# What Makes a Better Binder for a DUF3088 Domain-Containing Protein?

What are we trying to bind? The target is a DUF3088 domain-containing protein from Alphaproteobacteria, and the sequence here may be just one domain of it. "DUF" stands for domain of unknown function.

Target sequence: MNATQDRLFLLKQGFESPDYPGQRFFCWHCALLDGLLLTYPELTRKLSVERIEWSGPRKKIIALVGENNQSLPLLLLPQGETSVHQTGVFDGRSFISDKDAILQLLAERHGFPRLFPG

The binder is a minibinder, a small helical protein of 70 residues.

Starting binder sequence: SGPASEEEIYLMIFFLAGVAYNFLGDKELAEEIMEQIREFMEKNAPSEEIKAFAERVLAILQELLEEASS

In silico complex, binder last:
Amino acid sequence: MNATQDRLFLLKQGFESPDYPGQRFFCWHCALLDGLLLTYPELTRKLSVERIEWSGPRKKIIALVGENNQSLPLLLLPQGETSVHQTGVFDGRSFISDKDAILQLLAERHGFPRLFPG
Amino acid sequence: SGPASEEEIYLMIFFLAGVAYNFLGDKELAEEIMEQIREFMEKNAPSEEIKAFAERVLAILQELLEEASS
């Protein structure tokens, strides 16, 4: 089913950095998306969510979108699909590496609530 | 500066919920983060709609925490 689903990749939260031993870090954007997903589990039926370790190389991500596009969160569109929100293409497959663009796609294709304007 | 906008309040609730979710294996830490959601709501005194949303999020987290602890 992954070949026919949008694939959302998130950084596993609470990671540690060797430069700051004993400290835990959170990616704001990935944690926000985790909160959104857990709040609306019924909307994830056609969405694949994978969590990626911080340390790396991120071999799976590199294989999917190239060495230069390893930032998370990342959404990979199904083969042959495009979106006005996409931020890049690798090996003919479209992806989104911007949190706001990902949120817009999730609202439009999966029915998640839109970012609430103030 | 002034009080948080409704958008900022929703985003903070989603963020804190995501953090708690990532710590379900550490009951004390997850509960501490859930208490931070309650404290944030008390400090910002938001609309009844946002309060209801936060209570729903906390209920989901509580259920997930109980499942992780069993």

Every structure and every binding outcome described here is computed, not measured.

What does the site offer? Much of it is greasy: the target's W28, A31, L32, L36 and L38 lie on helices, with F26, P113 and L115 on nearby loops. Charge is mixed in, with R24, D34, E42, K99, D100 and R114 all within the site.

How does the starting binder meet it? Mostly through helix 1. There, binder L11 rests against the target's L32 and L115, F14 covers G35, L36, T39 and Y40, F15 sits on W28 and A31, and F23 lies against R24 and F26. Binder N22 hydrogen-bonds to the target's D34. Helix 3 adds F53, R56 and I60 around T39, and L61 against L38.

## 1. K to R at position 27

What happens when one positive side chain on helix 2 is exchanged for another? The design is predicted to bind better than the starting binder, and it becomes the current lead. Yet neither K27 nor R27 holds a steady contact with the target. The charge is the same before and after, and the contacts do not explain the gain.

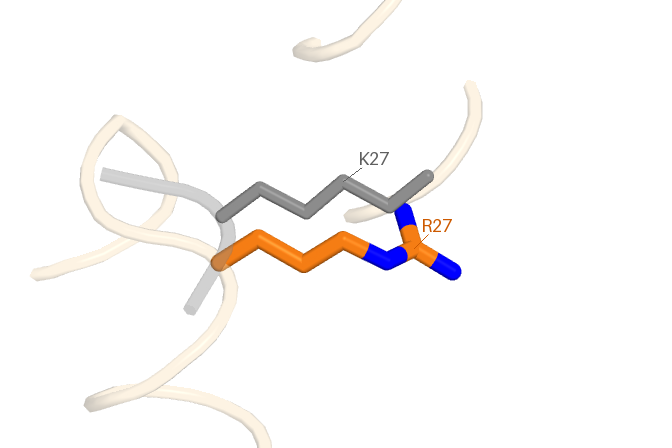
Close-up of K27R, with the old side chain in gray and the new one in orange; target residues would be blue, but none is close enough to be drawn. Here and below, any dashes link polar atoms that lie close in one sampled model; the text counts only contacts that most of the models share.

## 2. V to A at position 57

Can helix 3 give up a branched side chain for a smaller one? By the model, this design is much less likely to bind, so R27 alone stays in the current lead. V57 makes only slight contact with the target's T39, and A57 has no reliably placed contact at all. Alanine has less surface to offer, which may contribute, but so large a drop is more than one marginal contact readily explains.

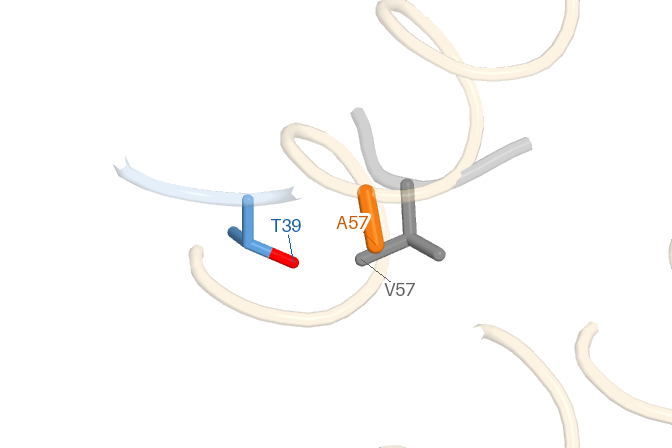
Close-up of V57A beside the target's T39.

## 3. L to Q at position 11

What if a greasy residue in the middle of the helix 1 interface becomes polar? The design is superior to the current lead by the score, and Q11 is carried forward. L11 touches the target's L32 and L115. Q11 keeps L32, lets go of L115 and forms a hydrogen bond with the target's K99. Elsewhere, binder M12 now meets W28, while N22 loses its hydrogen bond to the backbone of Q13. A likely reason for the gain is that glutamine can both lie against L32 and bond to a charged neighbor, which leucine cannot.

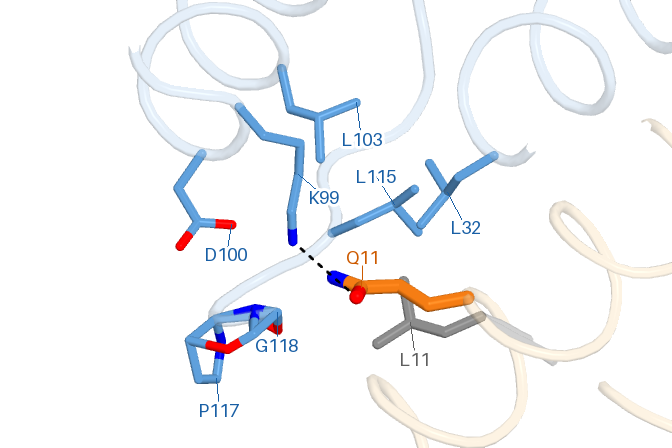
Close-up of L11Q with the target's L32, K99, D100, L103, L115, P117 and G118.

## 4. Y to Q at position 10

If glutamine suits position 11, does it suit the residue next door? This replacement is predicted to destabilize the complex, and the current lead keeps Y10. Y10 lies against the target's L115. Q10 still touches L115 and adds a hydrogen bond to the backbone of F116, while binder R56 gains a salt bridge with E42. The design scores worse despite these additions, perhaps because glutamine lacks the broad aromatic surface that tyrosine offers a leucine.

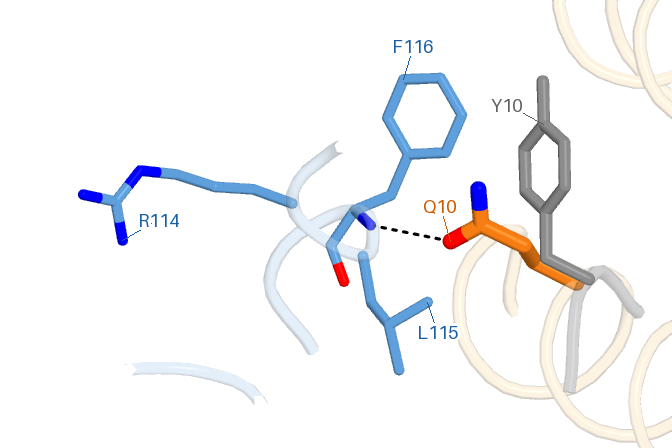
Close-up of Y10Q with the target's R114, L115 and F116.

## 5. V to A at position 57, now alongside Q11

Does a replacement already seen behave the same way when its surroundings change? Here it is predicted to bind better than the current lead, so A57 is carried forward. The only difference from the earlier attempt is Q11 in place of L11. V57 has a slight contact with the target's T39, and A57 now rests firmly against it. Binder E7 leaves F116 for a salt bridge with R114, Y10 bonds to the backbone of P113, and Q11 adds a hydrogen bond to D100; F14 loses L115. The small side chain may let the helices settle differently, but the contacts do not show why the verdict reverses.

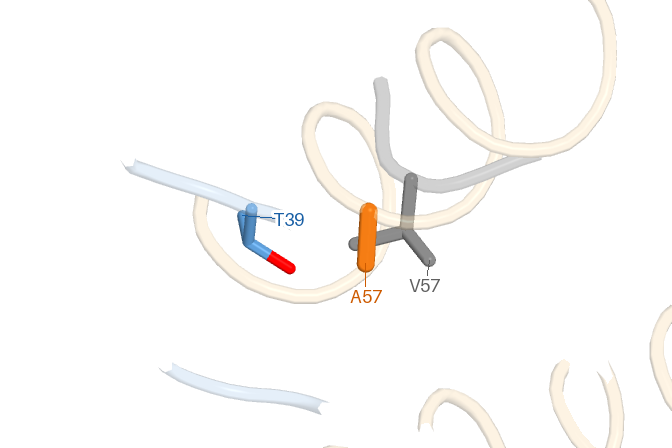
Close-up of V57A, in the design that carries Q11, beside the target's T39.

## 6. F to E at position 23

Near the end of helix 1, can a negative charge replace an aromatic ring? The model rates this design much less likely to bind, and F23 remains in the current lead. F23 covers the target's R24 and F26, whereas E23 has no dependable placement against either. Glutamate could in principle pair with R24, but it gives up aromatic surface beside F26, and that loss may weigh more here.

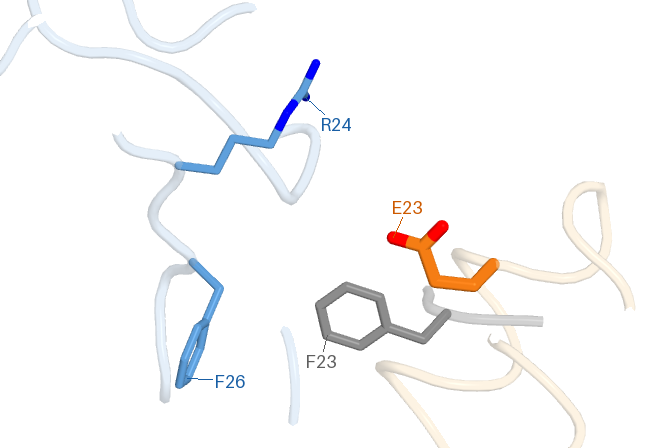
Close-up of F23E with the target's R24 and F26.

## 7. E to R at position 6

What does reversing the charge near the start of helix 1 do? The design is far inferior to the current lead by the score, so E6 stays. E6 only grazes the target's L115, and R6 only grazes L115 and F116. The larger changes are nearby: binder E7 loses its salt bridge with R114, Q11 loses its bond to D100, and M12 leaves W28. One plausible reason is that a positive charge is poorly placed close to the target's R114.

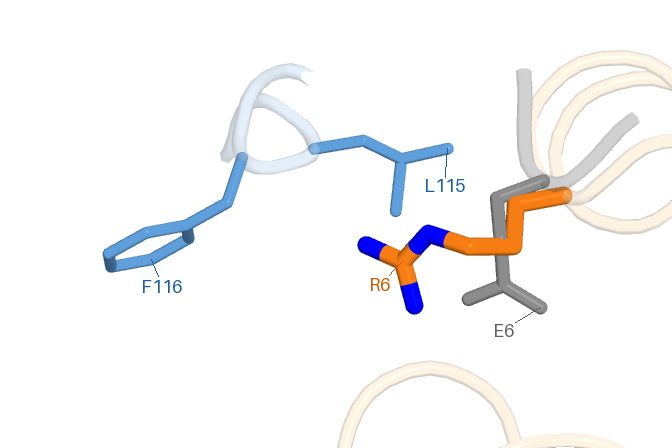
Close-up of E6R with the target's L115 and F116.

## 8. F to M at position 53

On helix 3, does an aromatic ring do anything that a flexible, greasy chain cannot? Apparently little: the design is predicted to bind about as well as the current lead, which keeps F53. Both F53 and M53 rest against the target's P113. Binder E7 loses its salt bridge with R114 and F15 loses L32, yet the score hardly moves. Both side chains are large and nonpolar, which may be all this spot asks.

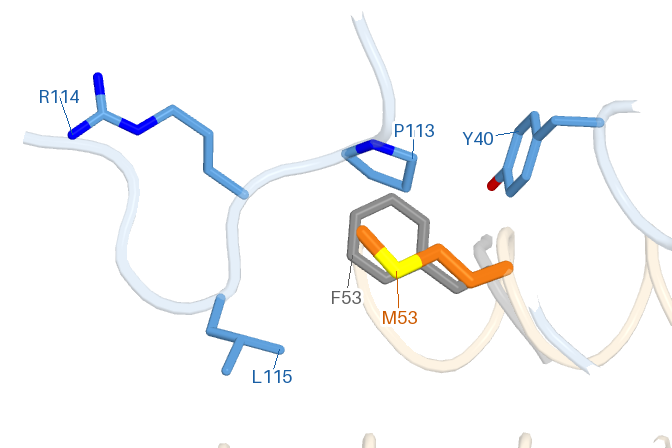
Close-up of F53M with the target's Y40, P113, R114 and L115.

## 9. Q to M at position 11

Was it glutamine's polarity that mattered, or only its length? Methionine is similarly long but nonpolar, and with it the design is predicted to bind worse, so Q11 stays. Q11 touches the target's L32 and hydrogen-bonds to K99 and D100. M11 keeps L32 and loses both bonds. This fits the gain seen when leucine became glutamine: beside K99 and D100, a polar end appears to help.

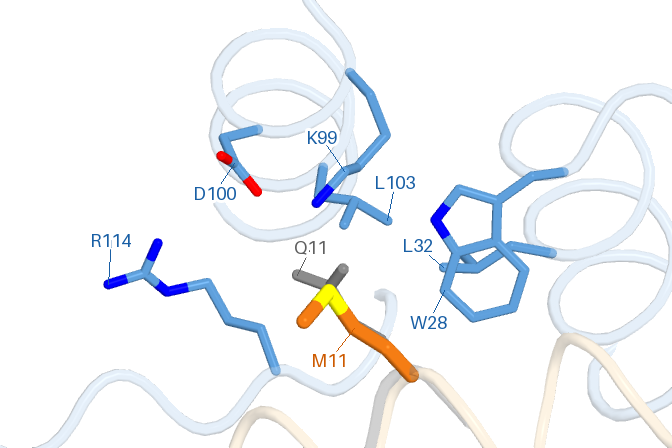
Close-up of Q11M with the target's W28, L32, K99, D100, L103 and R114.

## 10. I to L at position 60

Does the shape of a greasy side chain matter on helix 3? By the model, the design is neither more nor less likely to bind, and the current lead keeps I60. I60 sits against the target's L38 and T39, while L60 touches both more lightly. The two side chains match in size and polarity, so a near tie is unsurprising.

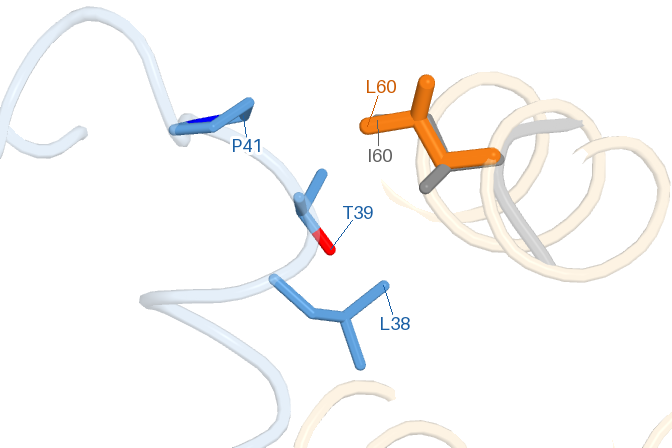
Close-up of I60L with the target's L38, T39 and P41.

## 11. L to A at position 64

Further along helix 3, how much is a leucine worth? Very little, it seems: the design scores level with the current lead, which is kept. L64 has only a light contact with the target's L38, and A64 has none that lasts. Binder N22 also loses Q13 and its bond to D34, and A57 loses T39. Those losses would suggest a weaker complex, and the contacts do not explain why the prediction holds steady.

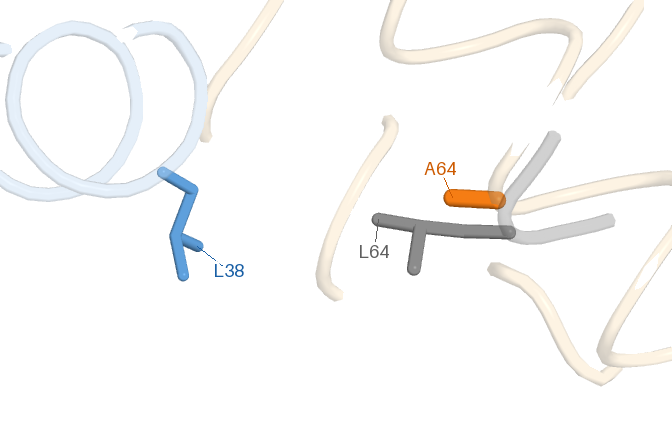
Close-up of L64A beside the target's L38.

## 12. E to K at position 49

What if the charge is reversed at the start of helix 3? The complex is predicted to be about as stable as before, and the current lead keeps E49. E49 lies against the target's L115. K49 does too, and adds a hydrogen bond to the backbone of R114. That extra bond brings no visible benefit, possibly because lysine's positive charge also sits near the positive R114.

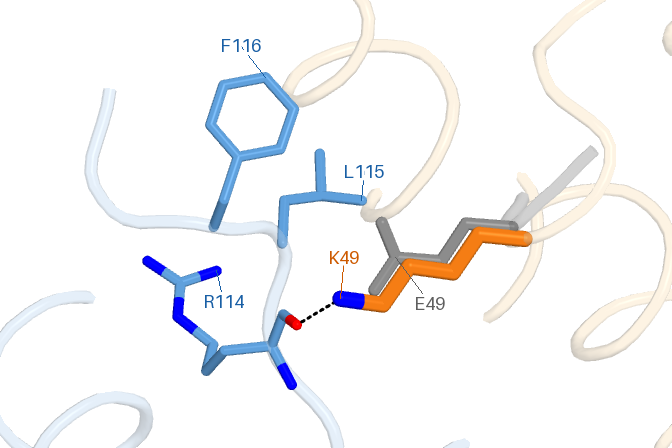
Close-up of E49K with the target's R114, L115 and F116.

## 13. E to N at position 7, F to L at position 14, F to E at position 23

Can three replacements along helix 1 succeed together? This design is predicted to bind worse, and none of them is carried forward. Binder E7 has a salt bridge with the target's R114, though it also sits near the like-charged D100; N7 instead touches F116 and bonds to its backbone. F14 covers G35, L36, T39 and Y40, while L14 reaches only L32 and L36. E23 now keeps R24 and F26 and forms a salt bridge with R24. The smaller surface of L14 may hurt, but the three changes cannot be separated.

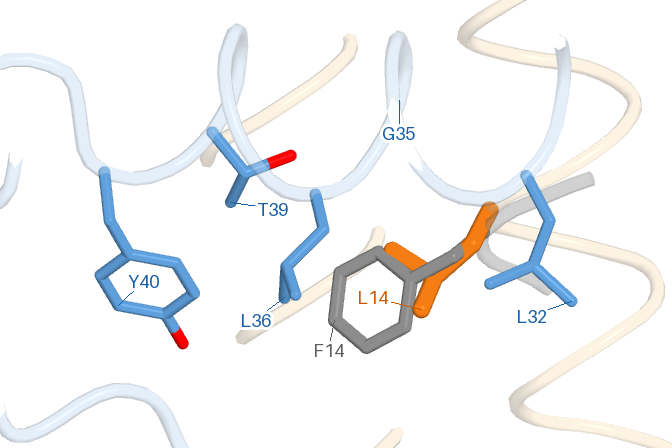
Close-up of F14L with the target's L32, G35, L36, T39 and Y40.

## 14. E to R at position 6, Q to N at position 11, Y to L at position 21

What about a different trio on the same helix? The design is much inferior by the score, and the current lead is unchanged. R6 has no steady contact. N11 touches the target's W28 and L32 but loses Q11's bonds to K99 and D100. L21 keeps L38 and adds D34. Asparagine is shorter than glutamine, which may cost it those bonds, but R6 alone also scored far worse, so the blame cannot be divided.

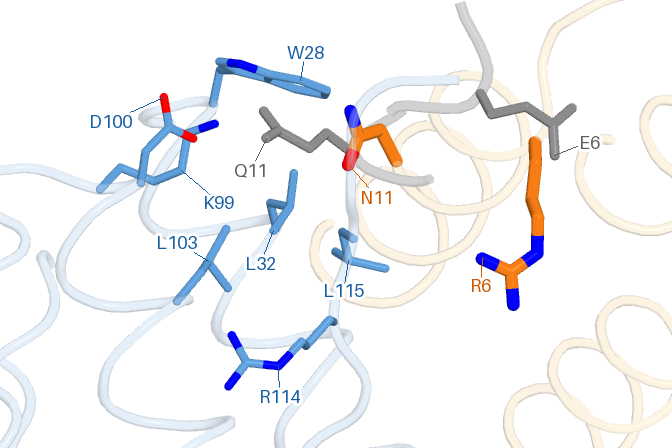
Close-up of Q11N and E6R with the target's W28, L32, K99, D100, L103, R114 and L115.

## 15. Y to F at position 10

If the ring at position 10 is kept and only its hydroxyl removed, what changes? Almost nothing: the design is predicted to bind about as well as the current lead, which keeps Y10. Y10 touches the target's L115 and bonds to the backbone of P113. F10 gives up that bond and lies against P113, R114 and L115. Set beside the weaker glutamine version, this suggests that the aromatic surface matters more than the hydroxyl.

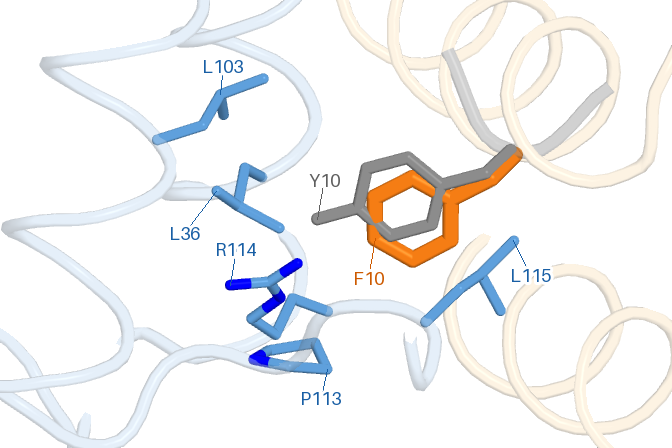
Close-up of Y10F with the target's L36, L103, P113, R114 and L115.

## 16. E to Q at position 6, F to E at position 23, F to M at position 53

Can E23 work in different company? This combination is predicted to stabilize the complex relative to the current lead, and all three replacements are carried forward. Q6 grazes the target's L115 just as E6 does, and M53 keeps F53's place on P113. E23 holds F26 and forms a salt bridge with R24, while Q11 loses its bond to D100. Opposite charges at 23 and R24 may help, but E23 made the same pairing in the weaker trio, so the gain belongs to the combination.

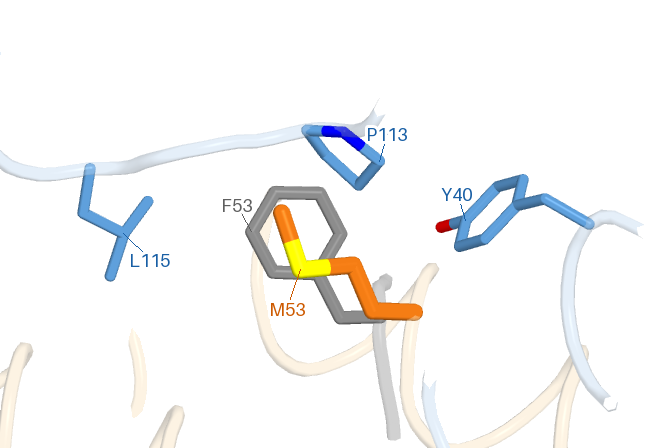
Close-up of F53M, from the design that also carries E6Q and F23E, with the target's Y40, P113 and L115.

## 17. F to D at position 15, A to L at position 17, Y to W at position 21

What happens when the center of helix 1 is changed at three places? The model makes this design far less likely to bind, and the current lead stands. F15 sits on the target's W28 and A31, A17 lightly touches G35 and L38, and Y21 rests on L38. None of the three new side chains has a reliable placement. Putting a charged aspartate against such greasy surroundings is a likely problem, though the shares of L17 and W21 remain unknown.

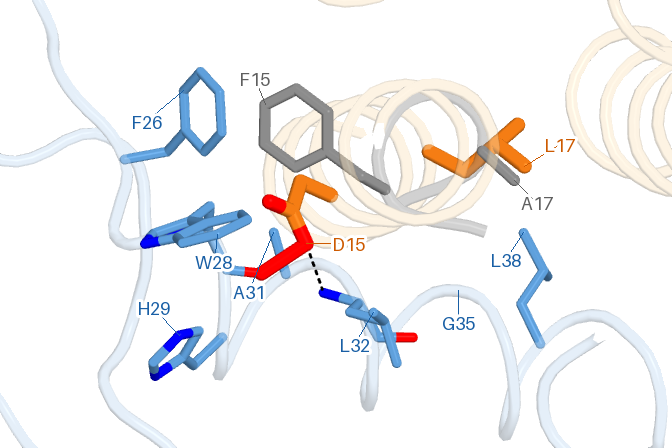
Close-up of F15D and A17L with the target's F26, W28, H29, A31, L32, G35 and L38.

## What does this target want from a binder?

The best design overall is the one carrying R27, Q11, A57, Q6, E23 and M53, and it is predicted to bind far better than the starting binder.

Final binder sequence: SGPASQEEIYQMIFFLAGVAYNELGDRELAEEIMEQIREFMEKNAPSEEIKAMAERALAILQELLEEASS

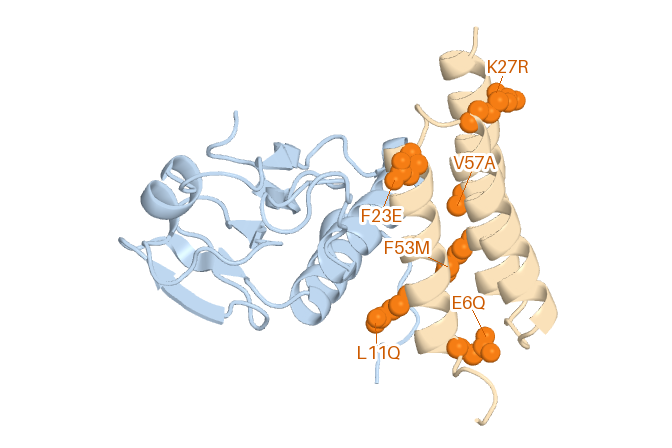
The whole final complex, with the target in pale blue, the binder in pale orange, and the side chains that differ from the start as orange spheres.

Which positions carry the interface? Chiefly helix 1. The predictions favor an aromatic residue at 10, beside the target's P113 and L115, where phenylalanine does about as well as tyrosine and glutamine does worse. At 11 they favor glutamine, which can touch L32 and bond to K99; leucine and methionine both score lower. Keeping F14 over L36 and Y40, and F15 on W28 and A31, looks prudent, though both were changed only in company.

What does helix 3 need? A large nonpolar residue at 53, against P113, with phenylalanine and methionine nearly equal; isoleucine or leucine at 60, near L38 and T39; and alanine at 57, but only with Q11 present, since it fails beside L11. R56, never varied, bonds to the backbone of T39 and pairs with E42.

What should be avoided? Arginine at 6 scores far worse alone and again in a trio. Aspartate at 15 is a poor bet on greasy ground, though it was tried only alongside other changes. Glutamate at 23 remains open: it fails alone and in one trio, yet belongs to the best design, where it pairs with the target's R24. The wider lesson is that the predictions favor greasy surface over the target's greasy patches, polar groups where charges lie within reach, and testing each replacement again when its neighbors change.